# Antibody Fv variants against a helical site on an Anaerolineae coiled-coil protein

A histidine lay near the middle of the site, with an aspartate and a tryptophan one helical turn further on. It belonged to a coiled coil domain-containing protein from Anaerolineae, which presented two helical stretches to an antibody Fv.

Target sequence: MTEKEQYQSTVKAHLADWQAQIGQLKARLDKPTTTANTDYEQHFKELTRSLEEIQRKLQQLQRASEIGWEGLKLELDKALIAWRSNFEQIQAEILKTDEPV

Starting Fv: VH: EVQLQESGPSLVKPSQTLSLTCSVTGDSITSRSWSWIRKFPGNKLEYMGYINYSGGTYYHPSLKSRISITRDTSKNQYYLQLNSVTTEDTATYYCASFDPDVWGAGTTVTVSS VL: DIVLTQSPATLSVTPGDSVSLSCRASQSVGLFLHWYQQKSHESPRLLIKYAETLASGIPSRFSGSGSGTDFTLSINSVETEDFGMYFCQQQYGLPFTFGGGTKLEIK

Co-folded model of the target and the binder:
């Protein structure tokens, strides 16, 4: 397996798990007992949009040459880190608002 | 509160197949990716592989000729099979989430004649 | 495979001491590094995720820092319950790998 193929497999592994975690977070927001908050819905939409952009860049990387893929790898690394950081913040905020009164 | 519980034999003979079950409660096994991790005597941990939410798998290259991870979504269980075991497969086996952030209690498997 | 080298292998301290545990990766893992505690006869417990984020339910005396190849787990004022094994783990590159561990023991 080439370095490029190993990297693609790793990104795919994270995306699959993160997509499932987004689904779980969405289910929490949609429960009748959860206080509706348009700020969280906006953040959720941005998380979903940025994950889709990561998926598109991964497809670009698959088609890229050895020279072109290193630039895409750098972009993907930054996007993955940023996405995860944003998700952790939003998840923590949602858990705070779900605390009993 | 997700909980994981391993089950299976504690003793397996060399050349046989090790089969373990992970029962998941508090969450659907299709809601995340799930892994098998083992700890050898001497405190060495190995991430053996995972099954993702859609049933796709990854296996550690050193194991990929011998390992299989499968699931049964109707039972909310996923499974480890490790073929052709040797005494070097003696370890404590954990099921865990992908990250991993949730771990089962672990089950010690001894491979001995 | 990305090799994680933890140092020291054993660290002997008195409760109340502050300590730092090192994890060095053979190549950059970005922020995709996690820290675990494992006490005798227990499962590993996640302490720090993504290099510096404290896991749910973990006391604030634990903190993580670093990025790329050099990572540190810090314990401010070690308590008697903190003795045990500490592992770093990288989730950046398949196969995912663990460090060899640092044993934190009472002096």
């Amino acid at each position: 397996m080439t370095e490029k193929e190993q990297y693609q497999s790793t990104v795919k592994a994270h995306l699959a798990d993160w997509q499932a975690q987004i689904g779980q977070l969405k289910a929490r927001l949609d429960k009748p007992t959860t206080t509706a908050n348009t700020d969280y819905e906006q953040h959720f939409k941005e998380l979903t949009r940025s994950l889709e952009e990561i998926q598109r860049k991964l497809q670009q990387l698959q088609r890229a040459s050895e020279i072109g893929w290193e630039g895409l790898k750098l972009e993907l690394d930054k996007a993955l880190i940023a996405w995860r950081s944003n998700f952790e913040q939003i998840q923590a905020e949602i858990l705070k608002t779900d605390e009993p009164v | 509160e997700v909980q994981l519980q391993e089950s299976g034999p504690s003793l397996v003979k060399p050349s046989q197949t090790l089969s373990l079950t992970c029962s998941v409660t508090g969450d659907s096994i299709t809601s995340r990716s799930w892994s098998w991790i083992r700890k050898f005597p001497g405190n060495k941990l190995e991430y053996m592989g995972y099954i993702n939410y859609s049933g796709g798998t990854y296996y550690h290259p050193s194991l990929k000729s011998r390992i299989s991870i499968t699931r049964d979504t109707s039972k909310n269980q996923y499974y480890l099979q490790l073929n052709s075991v040797t005494t070097e497969d003696t370890a404590t086996y954990y099921c865990a989430s992908f990250d991993p952030d949730v771990w089962g209690a672990g089950t010690t498997v001894t491979v001995s004649s | 495979d990305i090799v994680l080298t933890q140092s020291p292998a054993t660290l002997s301290v008195t409760p109340g001491d502050s300590v730092s545990l090192s994890c060095r990766a053979s190549q950059s893992v970005g922020l995709f590094l996690h820290w675990y505690q494992q006490k005798s006869h227990e499962s590993p417990r996640l302490l720090i995720k993504y290099a510096e984020t404290l896991a749910s339910g973990i006391p604030s005396r634990f903190s993580g820092s670093g990025s790329g190849t050099d990572f540190t787990l810090s314990i401010n004022s070690v308590e008697t319950e903190d003795f045990g094994m500490y592992f770093c783990q990288q989730q950046y590159g398949l196969p995912f790998t663990f460090g060899g561990g640092t044993k934190l023991e009472i002096k």

All structures and outcomes were computed predictions, and none was confirmed by experiment. Binder residues are marked HC (heavy chain) or LC (light chain), and unmarked residues belong to the target. Numbering runs sequentially along each chain and follows no antibody scheme. Each variant was compared with the reference, meaning the best design up to that point, which was initially the starting Fv.

## The loops facing Asp17 and Ile81

In this binder, HC R32E together with LC L31R sharply reduced predicted binding. In the reference, HC Arg32 of CDR-H1 lay at the fringe of Asp17 and Ala20, while LC Leu31 of CDR-L1 rested against Ile81. The variant could not be placed reliably on the target, so its contacts were unknown. A glutamate near Asp17 might have been repelled, and an arginine might have been a poor partner for the nonpolar Ile81, but the two effects could not be separated. Neither change was kept.

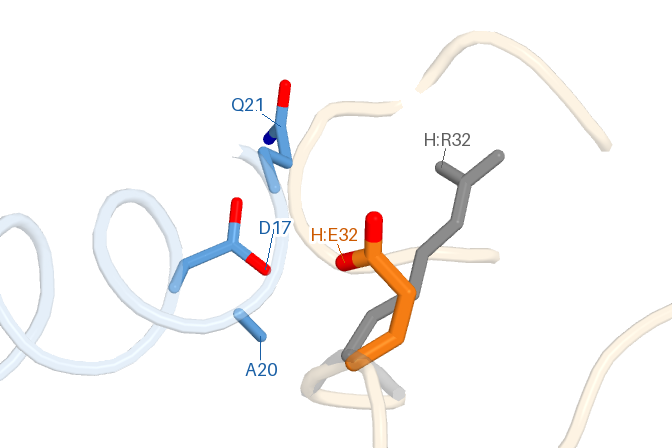
HC R32E laid onto the reference pose beside Asp17, Ala20 and Gln21, with the old side chain gray, the new one orange and target residues blue. Only one of the repeated predictions is pictured each time, with dashes for its possible hydrogen bonds; the discussion ignores those that don't recur across predictions.

With HC D99W and LC L31V, the Fv was predicted to grip the target less well. HC Asp99 of CDR-H3 had held its negative charge close to that of Asp17, and LC Leu31 had covered Ile81. No dependable pose emerged for the variant. Any relief of repulsion may have been outweighed by the bulk of tryptophan or the shorter reach of valine, and the reference stood.

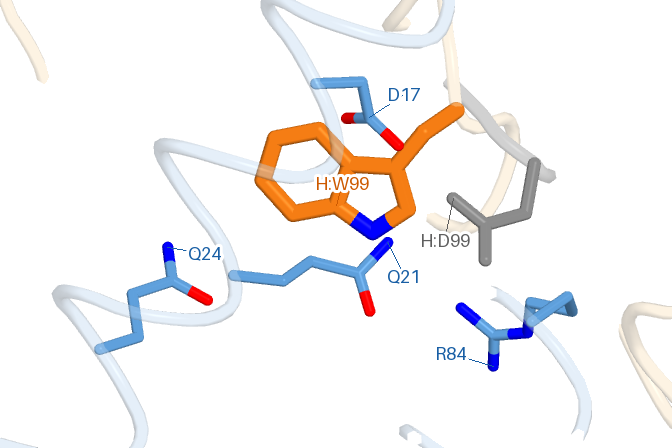
HC D99W shown with Asp17, Gln21, Gln24 and Arg84.

The Fv carrying LC F32L was computed to be a hit comparable to the reference. In CDR-L1, the ring of LC Phe32 had spanned both helical stretches, meeting His14, Trp18, Leu80 and Ile81. The leucine only grazed Tyr7, Asp77, Leu80 and Ile81. Meanwhile, HC Asp27 settled against Gln24, HC Arg32 settled against Gln21, and HC Ser31 formed a backbone-to-backbone hydrogen bond with Gln21. These gains in CDR-H1 may have offset the lost aromatic packing. The change was not adopted.

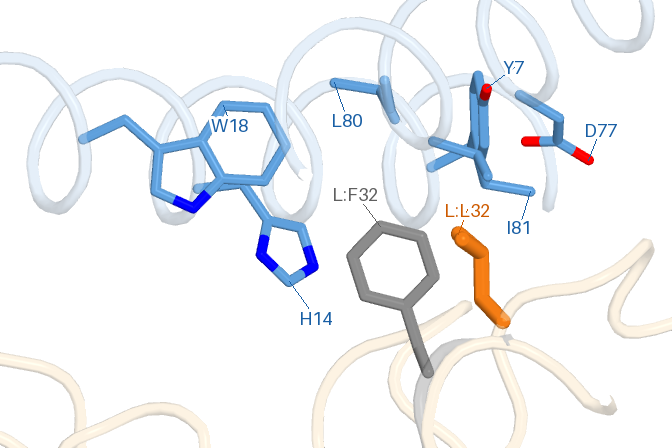
LC F32L among Tyr7, His14, Trp18, Asp77, Leu80 and Ile81.

## The helical face around Ala13 and His14

Computed against the reference, HC F98V was strongly negative for binding. HC Phe98 of CDR-H3 had lain across Ala13, His14 and Asp17 at the center of the site, and the valine variant had no trustworthy pose. The small side chain of an alanine leaves room for a flat ring to approach a helix closely. Valine, short and branched near the backbone, probably could not cover the same surface, and the change was dropped.

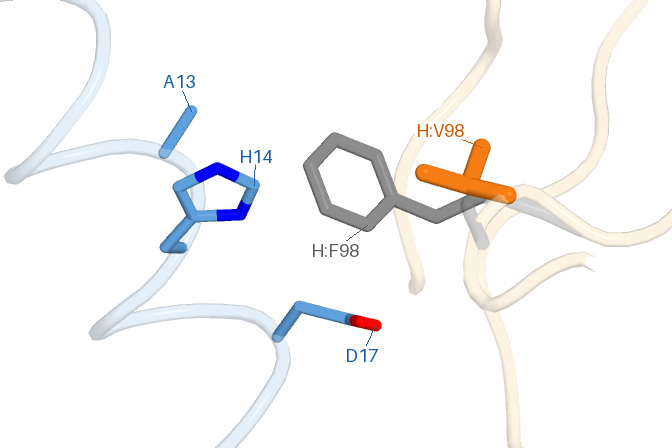
HC F98V opposite Ala13, His14 and Asp17.

In predicted binding, the HC F98R variant was severely impaired. It too gave no reliable pose once the ring over Ala13, His14 and Asp17 was gone. Arginine has ample length and could in principle have paired with Asp17, so the result suggested that reach and complementary charge were no substitute for a broad nonpolar face. HC Phe98 stayed.

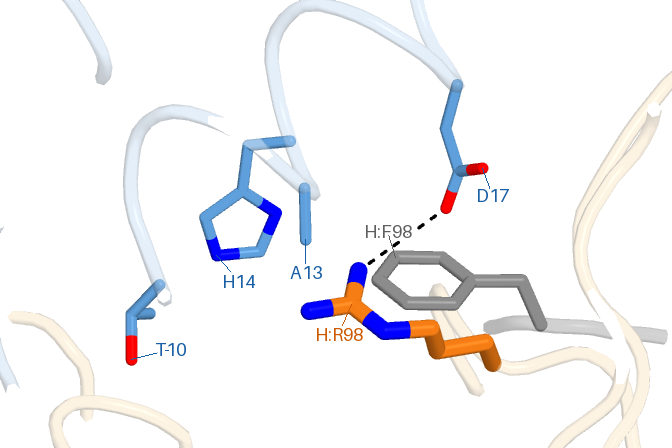
HC F98R shown with Thr10, Ala13, His14 and Asp17.

HC Y53F combined with LC G93A did not appreciably alter modelled binding. In CDR-H2, HC Phe53 leaned on Ala16 as the tyrosine had, which suggested that the hydroxyl contributed little. In CDR-L3, LC Ala93 made the same glancing contact with Thr10 as the glycine. The reference was retained.

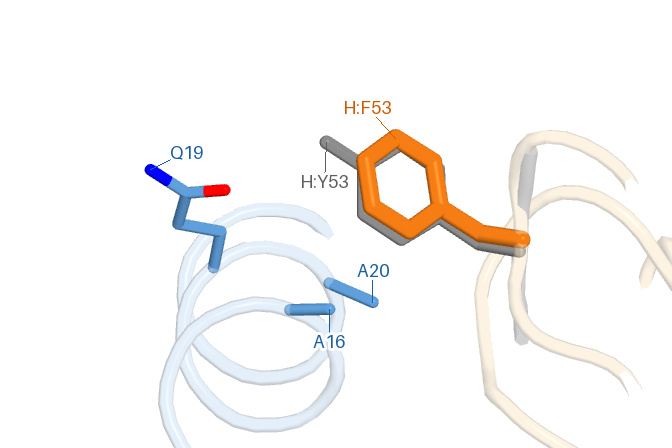
HC Y53F beside Ala16, Gln19 and Ala20.

With HC F98R and LC G93S, the Fv was expected to hold the target far more weakly. The reference had HC Phe98 over Ala13, His14 and Asp17, and LC Gly93 just reaching Thr10, whereas the variant could not be positioned with confidence. The arginine had already caused a large loss alone and was probably sufficient here, leaving the effect of the serine unknown. Both were discarded.

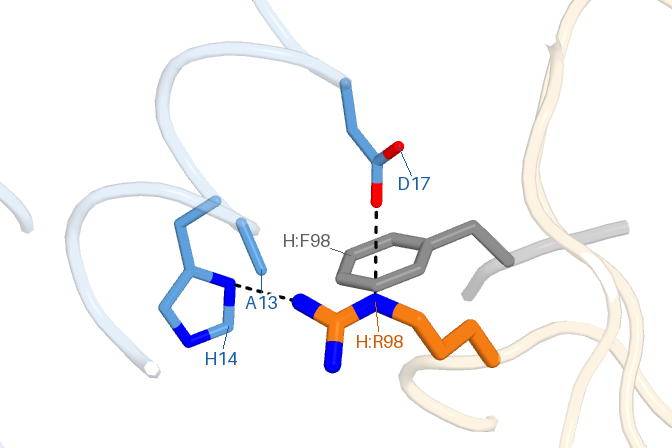
HC F98R, from the paired variant, with Ala13, His14 and Asp17.

The HC D99N variant was a predicted hit on a par with the reference. The amide removed the negative charge beside Asp17 with little change in size, and HC Asn99 only brushed Asp17 and Gln21. The like-charge pairing therefore seemed to cost little, or else the asparagine offered too little in exchange. The aspartate remained.

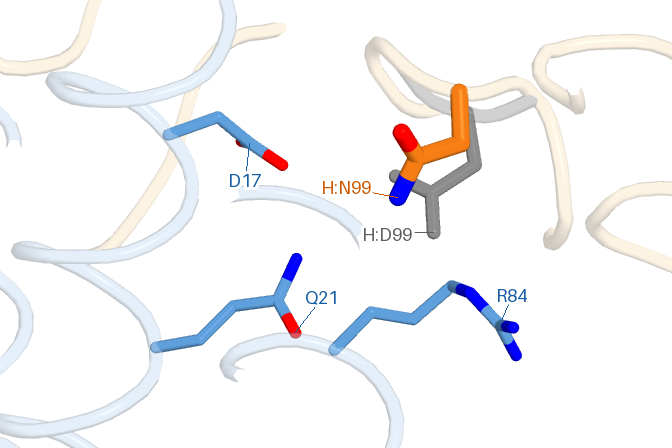
HC D99N near Asp17, Gln21 and Arg84.

## The light chain along Asp77 to Arg84

Set against the reference, LC G30S was computed to be strongly positive for binding. LC Gly30 of CDR-L1 had made no consistent contact, while the serine lightly touched Asp77 and Ile81. Elsewhere, LC Tyr92 lost its hydrogen bond to Lys73. These contacts did not explain so large a gain, although replacing a flexible glycine may have steadied the loop while bringing a hydroxyl near Asp77. This variant became the reference.

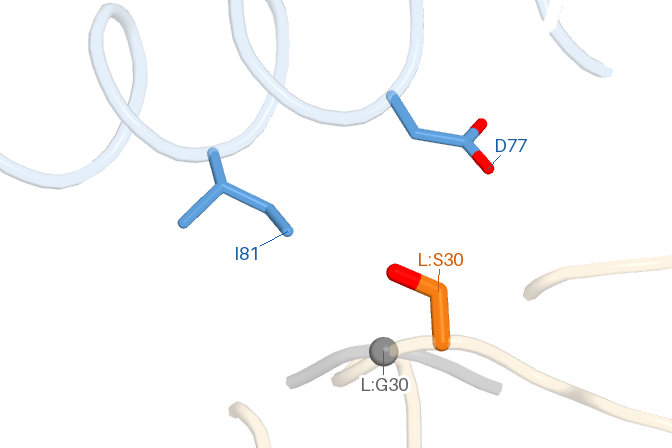
LC G30S next to Asp77 and Ile81.

In terms of predicted binding, the variant with HC D27S and LC L31F was essentially unchanged. HC Ser27 of CDR-H1 kept the hydrogen bond to Gln24, and LC Phe31 extended the leucine's contact with Ile81 to Leu80 and Arg84. HC Asp99 gained a hydrogen bond to Gln21, and LC Tyr50 gained both packing and a hydrogen bond at Trp18. However, LC Leu94 lost its packing and backbone hydrogen bond at Thr10. Gains and losses appeared to cancel, and the pair was not carried forward.

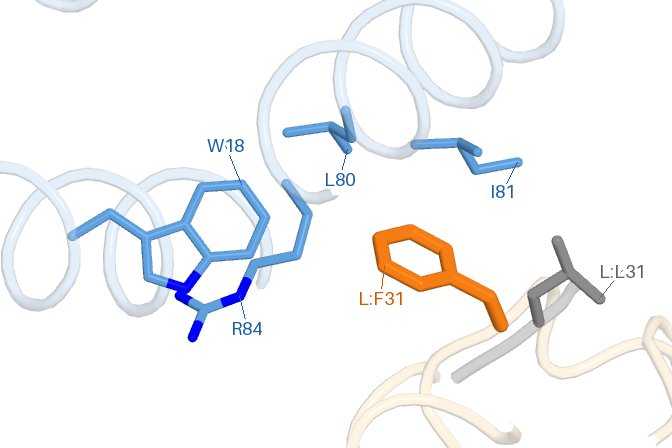
LC L31F with Trp18, Leu80, Ile81 and Arg84.

In this binder, LC Y50F with LC L94Y reduced predicted binding. LC Phe50 of CDR-L2 stayed against Arg84, as the tyrosine had, and also met Trp18. In CDR-L3, LC Tyr94 lay against Gln6, giving up the leucine's packing on Ser9 and Thr10 and its backbone hydrogen bond to Thr10. A salt bridge that HC Arg32 made with Asp17 in the reference also disappeared. Losing these polar anchors plausibly outweighed the new packing, though neither change was tested alone. Both were set aside.

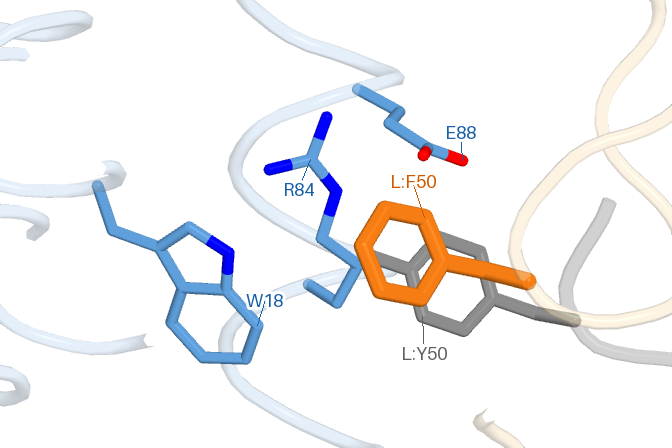
LC Y50F with Trp18, Arg84 and Glu88.

## The helix from Gln6 to Gln24

With HC S31G and LC L94G, the modelled grip on the target was weaker. HC Ser31 of CDR-H1 had rested on Gln24, whereas the glycine merely skimmed Ala20. LC Gly94 kept only faint contact with Gln6 and Thr10, without the leucine's packing or backbone hydrogen bond. Both a larger and a smaller replacement for LC Leu94 had now accompanied a decline, which pointed to its fit at Thr10 without proving the case. The reference stayed as it was.

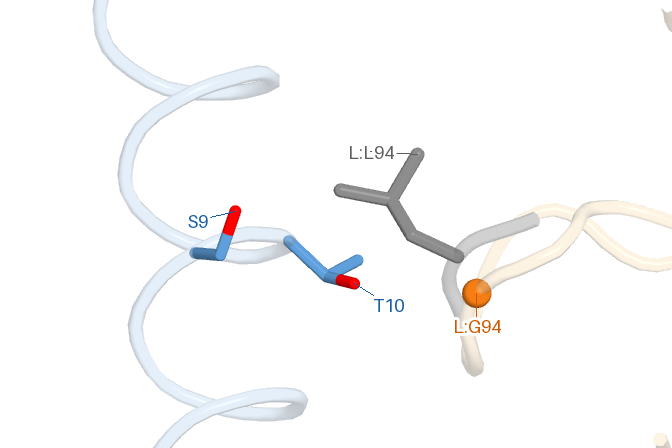
LC L94G beside Ser9 and Thr10.

The Fv with HC D27G and LC G93V was predicted to be a stronger hit than the reference. HC Gly27 gave up the hydrogen bond to Gln24 and had no stable contact. LC Val93 reached Gln6, where the glycine had only bordered Thr10. LC Ser30 gained a hydrogen bond to Asp77, LC Phe32 exchanged its contact with His14 for one with Asp77, and LC Leu94 came away from Ser9. The added packing and closer engagement of Asp77 may have accounted for the gain, but the credit belonged to the pair, and both entered the reference.

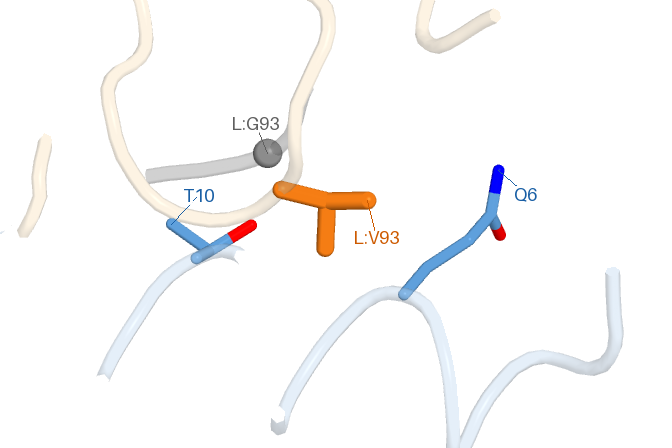
LC G93V with Gln6 and Thr10.

Computed against this new reference, HC S31G with LC Q91D was positive for binding. HC Gly31 traded the serine's contact with Gln24 for a backbone-to-backbone hydrogen bond with Gln21, and HC Ser28 gained a backbone hydrogen bond to Gln24. In CDR-L3, LC Asp91 kept the glutamine's backbone hydrogen bond to His14 and also packed against that residue. HC Asp99 no longer lay close to Asp17. Glycine may have let CDR-H1 approach the helix, and a carboxylate can suit a neighboring histidine. Because HC S31G had also appeared in a weaker variant, it could not be called favorable by itself. Both changes were carried forward.

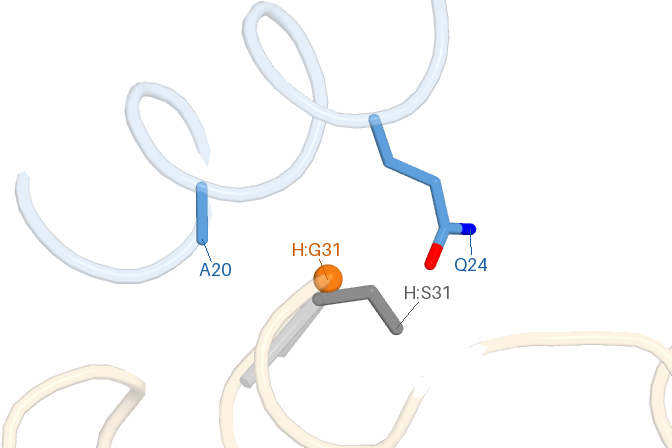
HC S31G near Ala20 and Gln24.

As for predicted binding, the variant with HC S28L and HC S33T was about level with the reference. HC Leu28 preserved the backbone hydrogen bond to Gln24, and HC Thr33 preserved both the backbone hydrogen bond and the packing at Asp17. HC Asp99 returned to the vicinity of Asp17. The reliance of these CDR-H1 positions on backbone bonds may have explained their tolerance. Neither change was kept.

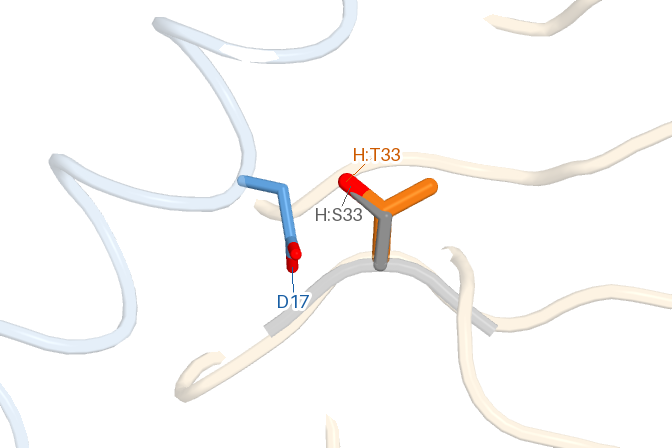
HC S33T beside Asp17.

HC Y53R together with LC F96Y greatly reduced computed binding. HC Tyr53 had covered Ala16 and Ala20, LC Phe96 of CDR-L3 had met Thr10, and the variant yielded no credible pose. A charged, flexible arginine probably suited the two alanines less well than the tyrosine or phenylalanine seen there before. The added hydroxyl of LC Tyr96 might also have been hard to accommodate. The pair was rejected.

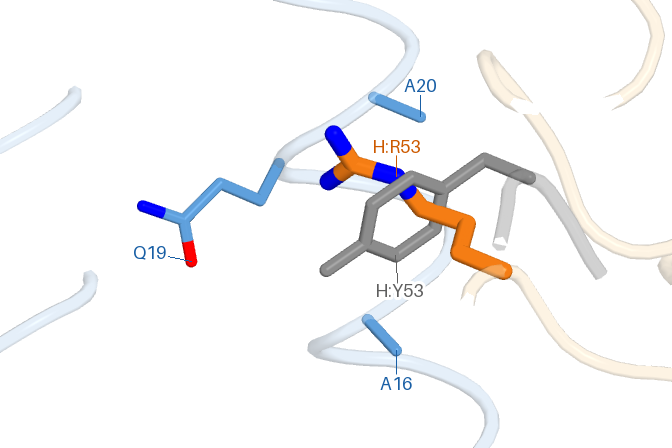
HC Y53R with Ala16, Gln19 and Ala20.

## The interface as a whole

The best design in the series carried HC D27G and S31G with LC G30S, Q91D and G93V. Its predicted binding ranked far above that of the starting Fv, and its interface was modelled with confidence.

Best Fv: VH: EVQLQESGPSLVKPSQTLSLTCSVTGGSITGRSWSWIRKFPGNKLEYMGYINYSGGTYYHPSLKSRISITRDTSKNQYYLQLNSVTTEDTATYYCASFDPDVWGAGTTVTVSS VL: DIVLTQSPATLSVTPGDSVSLSCRASQSVSLFLHWYQQKSHESPRLLIKYAETLASGIPSRFSGSGSGTDFTLSINSVETEDFGMYFCQQDYVLPFTFGGGTKLEIK

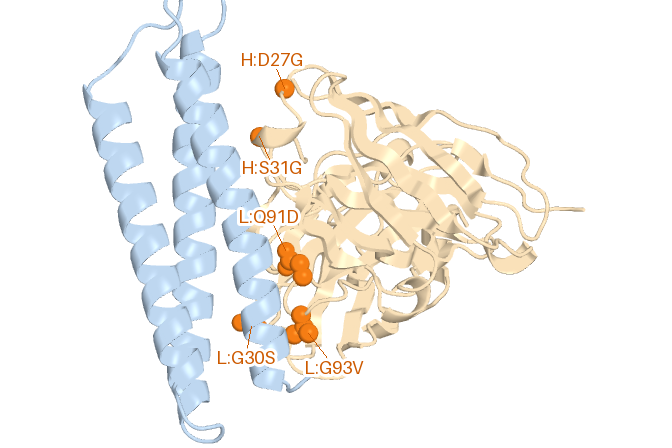
The whole final complex, with the target pale blue, the binder pale orange and the side chains that differ from the start as orange spheres.

At the center of the site, the predictions favored phenylalanine at HC position 98, lying over Ala13, His14 and Asp17. Other rings flanked it: HC Tyr50 on Ala13, LC Phe96 on Thr10, and HC Tyr53 on Ala16 and Ala20, at a position that also accepted phenylalanine. Asp17 was held by a salt bridge from HC Arg32 and a backbone hydrogen bond with HC Ser33, while His14 was met by LC Asp91.

Toward the ends of that helix, the preferred design placed LC Val93 on Gln6 and LC Leu94 on Thr10, with backbone hydrogen bonds linking CDR-H1 to Gln21 and Gln24. Along the other helix, the predictions favored serine over glycine at LC position 30 beside Asp77, the only gain traced to a single change. LC positions 31 and 32 accepted leucine or phenylalanine near Leu80 and Ile81. LC Tyr50 covered Arg84, while LC Tyr92 bonded to Asp77 and LC Lys49 paired with Glu88, although these last two were never varied.

The predictions argued most directly against valine or arginine in place of HC Phe98. On the weaker evidence of paired changes, they also disfavored an acid at HC position 32, tryptophan at HC position 99, arginine against the nonpolar surfaces at HC position 53 or LC position 31, and replacements of LC Leu94 that released Thr10.